# Editing a minibinder against an OB domain-containing protein

The target is an OB domain-containing protein, or possibly one domain of it.

Target sequence: MTNPSHYSKRKISDINPANDFKVKVMGIVVDKKDDTLVIDDGSAKLQVFADLPNIIDTISLNQLVRVFGSVMPVDNGFELKADILQDLSDLNVNLYKKVDELYNKMGV

Starting binder, a helical minibinder of 78 residues: SNPVMEDILDLVAGGASLETLVKFGKIMFEGEKTVAKRLKAFQKIVKELIKKVKDKELKKKLKDLYNFLEKKIKEEEQ

Predicted complex (target, then binder):
């Protein structure tokens, strides 16, 4: 019916809430409270609402995560609602490399 | 070239469970009126991605996803 959406890969500092609606970002967890995280990818910090209780309980400070999220405008900025949260501390390096090679062939 | 395929590969590389991948499919095709239609549209993309992938480990993970989607679609249609 409609064209599927996708998650645009972004540095946090490059997110434009006027044009970016779904993004994927990778960063370190620097704060964790209730159902929110703050991640830092070196370019900026971003507050992430992760109403994902089974996953957020397993996430620790200083872990590398990837967030597939929906951009939500707020006063003077934006926040991210996590649709999917990945803990990358157990990253399968061989599989990651295979996917990265496939990306290059597909003309990302 | 297909951005949804790129997201599938990122999710798989990051260790996503089959249930997480099904959730992803429901989000990506939220324009479809029923969950069954969303999952069918997603399954078509997964089938095409299986054809493009030559790595045996990655192809197996994608085939497992295809089969899991088939199960979930049947559950939705009952």
């Amino acid at each position: 019916m409609t064209n599927p959406s996708h998650y645009s890969k972004r540095k946090i500092s490059d997110i434009n809430p006027a044009n970016d609606f779904k993004v994927k970002v990778m960063g370190i967890v620097v704060d964790k409270k209730d159902d929110t995280l703050v991640i830092d990818d070196g370019s900026a910090k971003l507050q992430v609402f992760a109403d994902l209780p089974n996953i957020i309980d397993t996430i620790s400070l200083n872990q590398l995560v990837r967030v597939f999220g929906s951009v939500m405008p707020v006063d003077n900025g934006f926040e991210l609602k996590a649709d999917i949260l990945q803990d990358l501390s157990d990253l399968n390096v061989n599989l990651y490399k295979k996917v990265d090679e496939l990306y290059n062939k597909m003309g990302v | 070239s297909n951005p949804v395929m790129e997201d599938i590969l990122d999710l798989v590389a990051g260790g996503a469970s089959l249930e997480t991948l099904v959730k992803f499919g429901k989000i990506m095709f939220e324009g479809e009126k029923t969950v069954a239609k969303r999952l069918k549209a997603f399954q078509k993309i997964v089938k095409e991605l299986i054809k493009k992938v030559k790595d045996k480990e990655l192809k197996k993970k994608l085939k497992d996803l295809y089969n899991f989607l088939e199960k979930k679609i049947k559950e939705e249609e009952q």

The site spans the target's N-terminal loop, including Pro4 to Tyr7, and a set of strands bearing positive Lys24 and Arg66 alongside hydrophobic Phe68 and Ile84. The starting binder covers this surface with its first two helices, while helices 1 and 4 also meet the target's C-terminal stretch.

All structures and binding outcomes here are computed predictions, not laboratory measurements. Each mutant is built on the best design so far and compared with it.

## D7W and M28Y

If D7W and M28Y are introduced, predicted binding is greatly impaired. In helix 1, binder Asp7 forms a salt bridge with target Lys24, rests against target Tyr7 and hydrogen-bonds to its backbone. In helix 2, binder Met28 lies against target Ser5 and Tyr7. Tryptophan cannot supply that salt bridge, but the mutant cannot be placed reliably, and either edit could be responsible. Both are dropped.

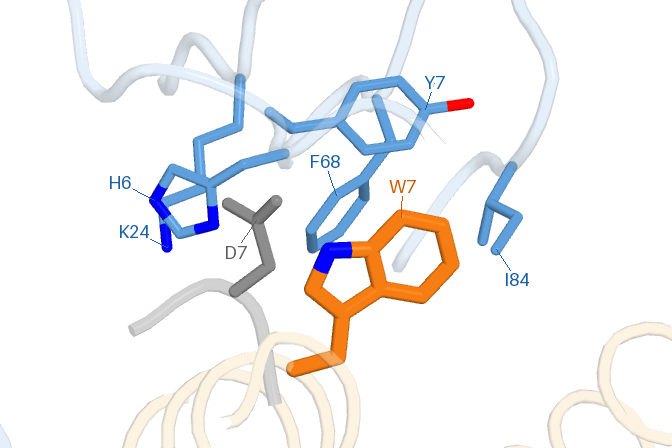
D7W near target Tyr7 and Lys24, with the old side chain gray, the new one orange and target residues blue. Only one of the repeated predictions is pictured each time, with dashes for its possible hydrogen bonds; the text goes by what most predictions agree on, which may be fewer bonds.

## E6M and D7F

For E6M with D7F, the prediction is much weaker binding. Binder Glu6 originally leans on target Tyr103, while phenylalanine at binder position 7 removes the charge that paired with target Lys24. No dependable complex emerges. Losing neighbouring acids beside a positive patch is a plausible cause, and the starting design stays.

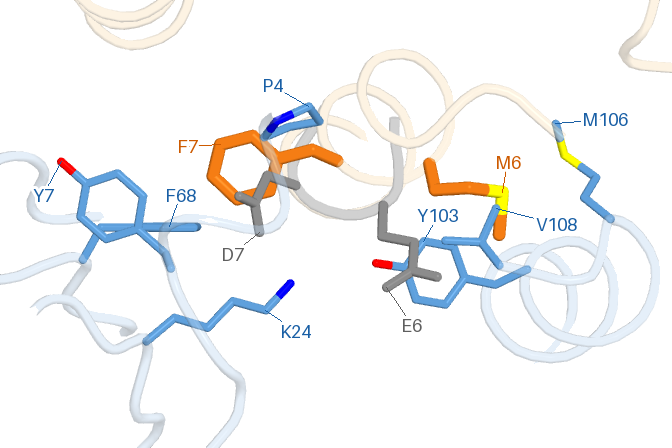
D7F and E6M with target Tyr7, Lys24 and Tyr103.

## S17T and R38K

The S17T and R38K mutant is predicted to engage the target more strongly. Binder position 17 lies in a loop and position 38 in helix 3, and neither keeps a consistent target contact before or after. The contacts do not explain the gain from these conservative edits. Both are carried forward.

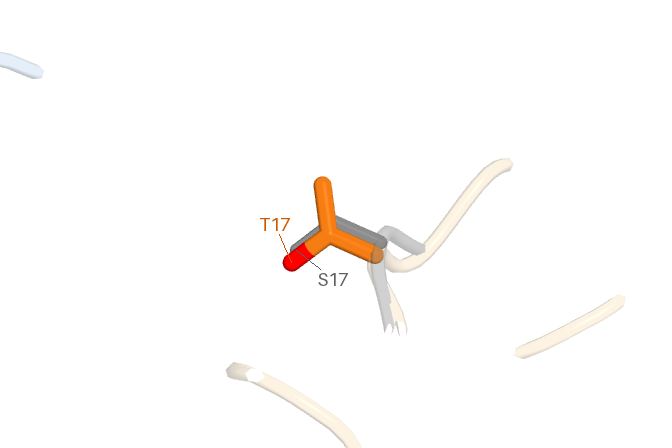
S17T, with no target residue near enough to draw.

## P3S and D7Y

With P3S and D7Y, the binder is expected to bind far more loosely. Binder Pro3, early in helix 1, sits against target His6 beforehand, and the mutant's placement is uncertain. Another aromatic replacement for binder Asp7 suggests that its small, charged side chain matters, although a second edit again clouds the inference. Neither is kept.

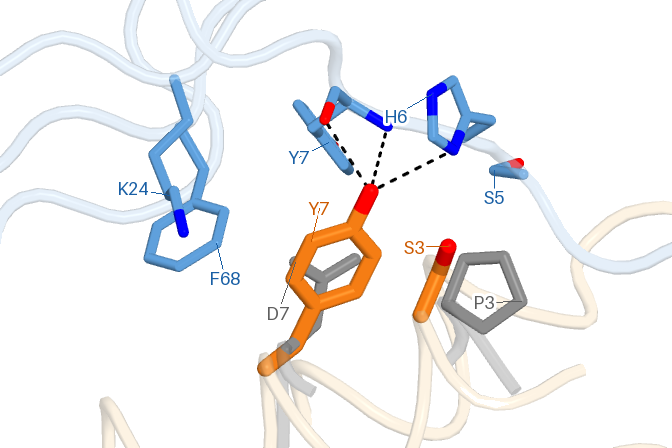
D7Y and P3S with target His6, Tyr7 and Lys24.

## D10E

The binder is altered by D10E, and its modelled grip loosens sharply. Binder Asp10, in helix 1, forms a salt bridge with target Lys24 and both touches and hydrogen-bonds to target Arg66 and Tyr103. Glutamate keeps the salt bridge but loses those hydrogen bonds. The charge is identical, so the extra methylene probably suits this polar cluster less well. The aspartate stays.

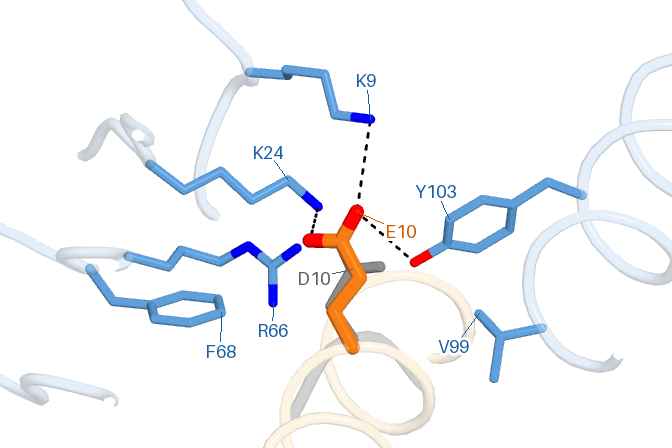
D10E among target Lys24, Arg66 and Tyr103.

## D10E and M28A

If D10E is introduced together with M28A, predicted binding is about unchanged. Binder Glu10 still pairs with target Lys24 and this time retains the backbone hydrogen bond to target Arg66. Binder Ala28 gives up methionine's packing but keeps its backbone bond with target Ser5. Since D10E alone is costly, M28A appears to compensate. The pair is not adopted.

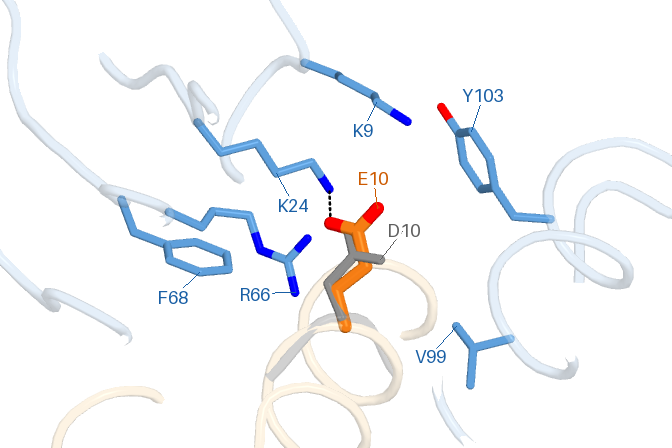
D10E with target Lys24, Arg66 and Phe68.

## L11S and F24L

For L11S with F24L, the computed call is little change in binding. In helix 1, binder Ser11 loses leucine's contacts with target Phe68 and Ile84 but preserves the backbone bond to target Gln86. In helix 2, binder Leu24 still reaches target Ile84 but no longer Tyr7. New backbone bonds elsewhere, to target Ser5 and Tyr103, may offset the reduced hydrophobic contact. Neither edit is retained.

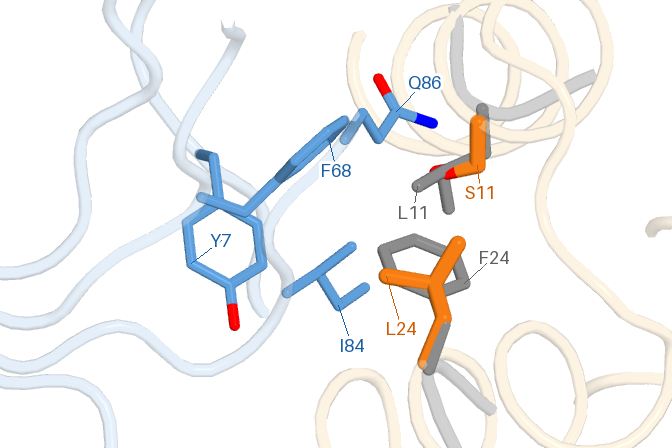
L11S and F24L with target Tyr7, Phe68, Ile84 and Gln86.

## L58I

The L58I mutant is predicted to engage the target about as strongly as the best design so far. Binder Leu58, in helix 4, touches target Leu95 and Val99, whereas isoleucine touches Leu95 and Lys98. This looks like an even trade between similar hydrophobic groups, and leucine stays.

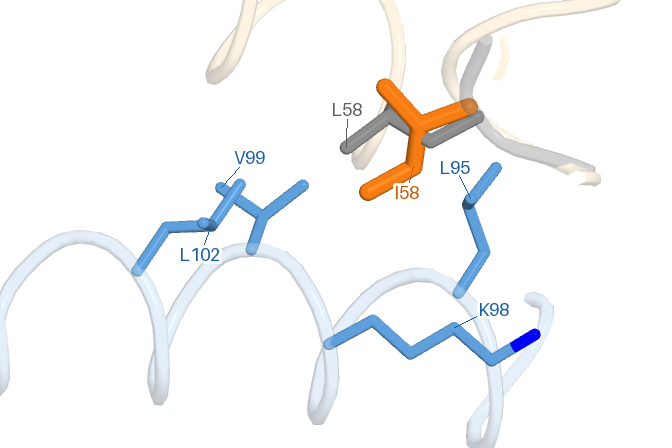
L58I beside target Leu95, Lys98 and Val99.

## F29Y

With F29Y, expected binding is much the same. Either ring at this helix 2 position rests on target Pro4. Aromatic faces pair well with proline, and the added hydroxyl apparently contributes little. The edit is set aside.

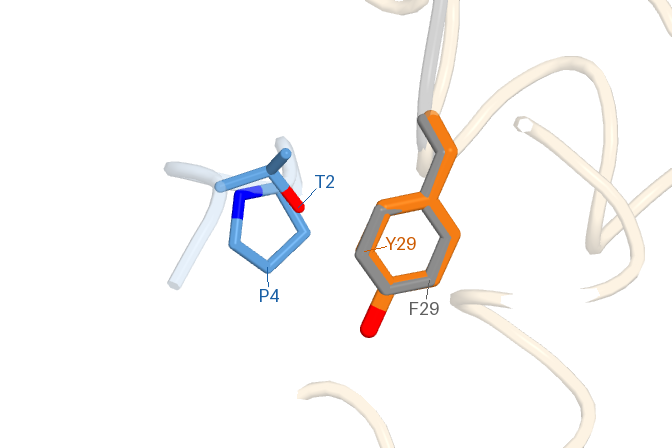
F29Y beside target Thr2 and Pro4.

## S1W and A13G

The binder is altered by S1W and A13G, and its predicted grip loosens. At the binder's N-terminus, tryptophan settles against target Met106, which serine only grazed. Binder Ala13 nestles against target Tyr96 and Val99, but glycine makes only glancing contact. Removing a methyl group and making helix 1 more flexible may outweigh the new packing, though the edits are not separated. Both are dropped.

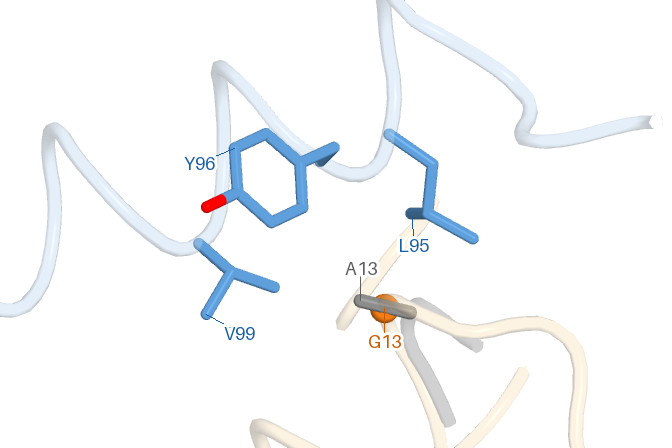
A13G facing target Leu95, Tyr96 and Val99.

## M28A

If M28A is introduced alone, predicted binding improves greatly. Methionine's packing against target Ser5 and Tyr7 disappears, yet the backbone-to-backbone bond with Ser5 survives, and binder Ile27 gains a backbone bond to that same serine. A smaller side chain may let helix 2 sit more comfortably against the target's loop. This also suggests that a gain and a loss cancelled when M28A accompanied D10E. M28A is carried forward.

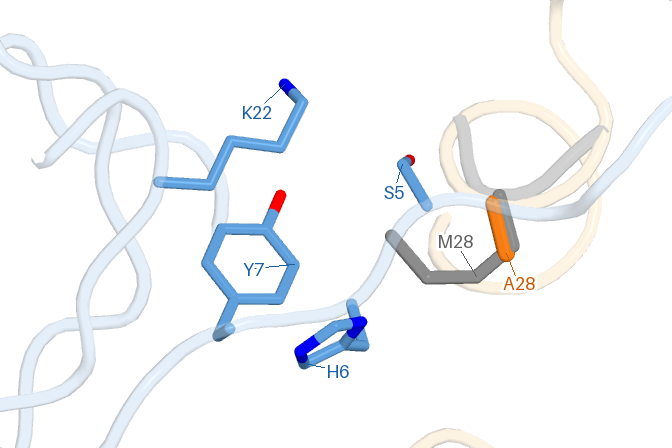
M28A beside target Ser5, His6 and Tyr7.

## A41I and V53I

For A41I with V53I, the prediction is essentially unchanged binding. Binder position 41, in helix 3, loses its faint contact with target Met1, while loop position 53 makes fuller contact with target Leu102. Meanwhile binder Leu9 loses its contact with that leucine, so the added bulk may simply redistribute packing. Neither edit is kept.

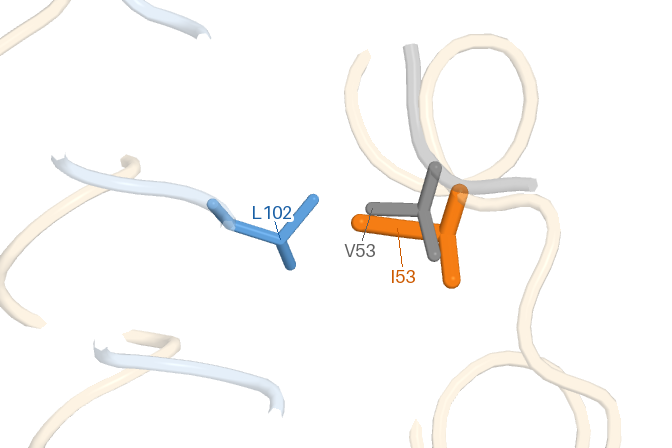
V53I next to target Leu102.

## D7A and F29P

The D7A and F29P mutant is predicted to engage the target far less strongly, and it has no trustworthy docked arrangement. Alanine cannot reproduce the salt bridge of binder Asp7. Proline removes the ring that covered target Pro4 and may distort helix 2. Either could hurt, though loss of the acid would fit every replacement tried at binder position 7, large or small. Both are dropped.

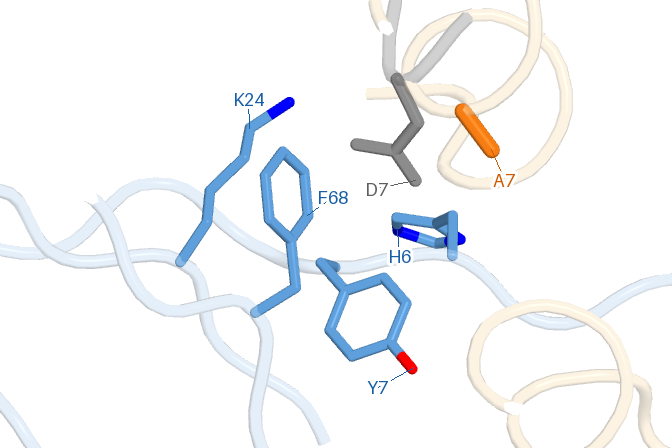
D7A laid onto the earlier design's pose, near target Tyr7 and Lys24.

## T20Q and L58K

With T20Q and L58K, the binder is expected to bind more tightly. In helix 2, binder Thr20 lies against target Ile84, whereas glutamine only brushes target Ile55, Ile84 and Leu85. Binder Lys58 gives up leucine's contacts with target Leu95 and Val99 and finds no lasting partner. These losses do not explain the improvement, and neither edit can be credited alone. Both are carried forward.

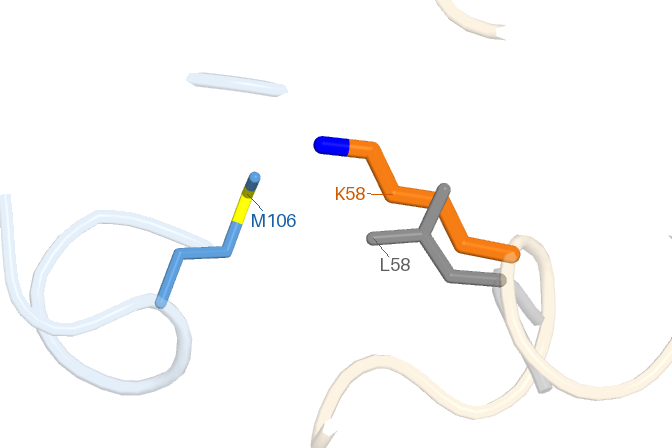
L58K near target Met106, with the old binder laid onto the new pose.

## D10E and G14S

The binder is altered by D10E and G14S, and its computed grip becomes much looser. Binder Glu10 keeps the salt bridge to target Lys24 but loses contact with target Arg66. Further along helix 1, binder Ser14 hydrogen-bonds to that arginine, while the backbone bonds from binder positions 11 and 14 to target Gln86 vanish. D10E is already harmful alone, so serine's share is unclear. Neither is kept.

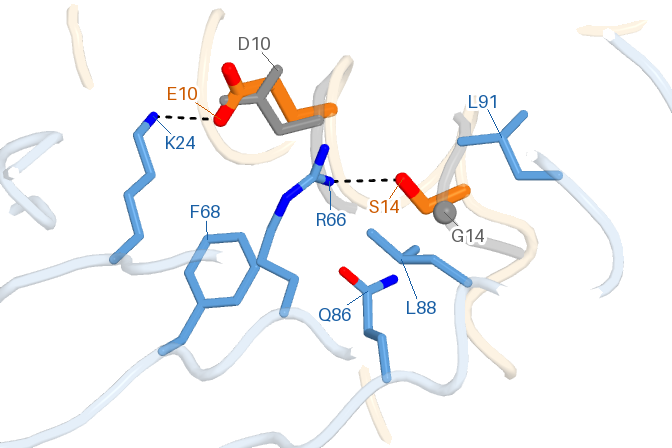
D10E and G14S with target Lys24, Arg66 and Gln86.

## F24D and K58Y

If F24D and K58Y are introduced, predicted binding suffers badly, and the complex cannot be modelled with confidence. Beforehand, binder Phe24 lies against target Tyr7, and binder Lys58 has no regular partner. Leucine was tolerated at binder position 24, so placing a charge in this hydrophobic spot is a reasonable suspect, though K58Y may contribute. Both are dropped.

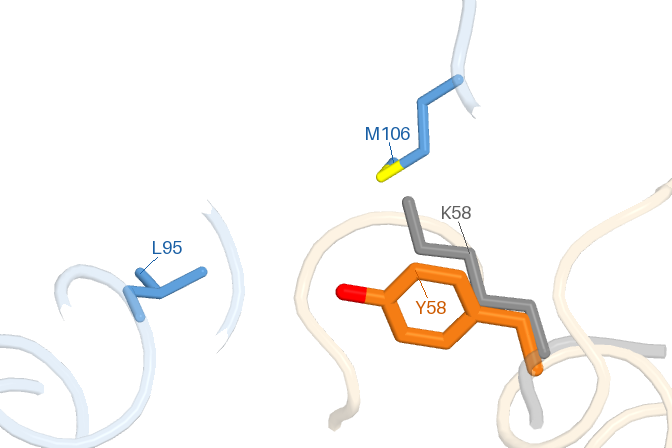
K58Y laid onto the earlier design's pose, near target Leu95 and Met106.

## G14Q and G15L

For G14Q with G15L, the computed call is greatly weakened binding. Binder Gly14 makes a backbone bond to target Gln86, and binder Gly15, in the following loop, skims target Gln86 and Leu91. Larger residues may crowd the target or strain the turn out of helix 1, but there is no reliable mutant complex to confirm this. Both glycines stay.

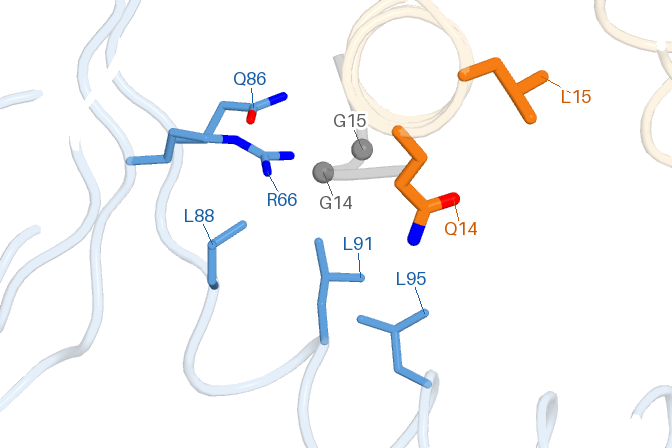
G14Q and G15L laid onto the earlier design's pose, near target Arg66, Gln86 and Leu91.

## The final design

The best design overall carries S17T, T20Q, M28A, R38K and L58K. It is predicted to bind far better than the starting design, and its interface is modelled with confidence.

Final sequence: SNPVMEDILDLVAGGATLEQLVKFGKIAFEGEKTVAKKLKAFQKIVKELIKKVKDKEKKKKLKDLYNFLEKKIKEEEQ

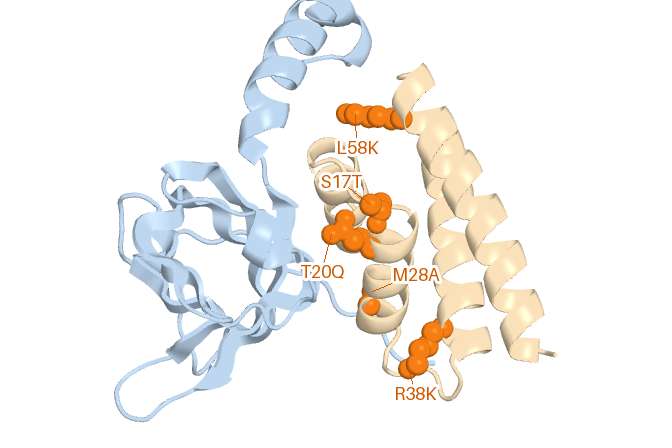
The final complex, with the target pale blue, the binder pale orange and side chains that differ from the start as orange spheres.

## What this target wants from a binder

On helix 1, the predictions favor aspartates at binder positions 7 and 10, both paired with target Lys24 and bonded to target Tyr7 and Arg66 respectively. Every mutant lacking binder Asp7 fares much worse, although each carries a second edit. At position 10, even glutamate is costly alone. Binder Leu11 covers target Phe68 and Ile84, yet serine is tolerated alongside F24L, so its backbone bond to target Gln86 may matter more.

On helix 2, the clearest preference is for a small alanine at binder position 28, where the backbone meets target Ser5. An aromatic ring at binder position 29 suits target Pro4, and position 24 accepts hydrophobic phenylalanine or leucine. Binder Lys23 and Ile27 contact target Asp83, and binder Glu30 pairs with target Lys22, though these positions are untested. Hydrophobic contact from binder position 58 appears dispensable.

The predictions argue against replacing either aspartate or restoring methionine at binder position 28. More tentatively, because the evidence comes from paired edits, they favor keeping binder Ala13, Gly14 and Gly15, and avoiding an acid at position 24 or proline at position 29.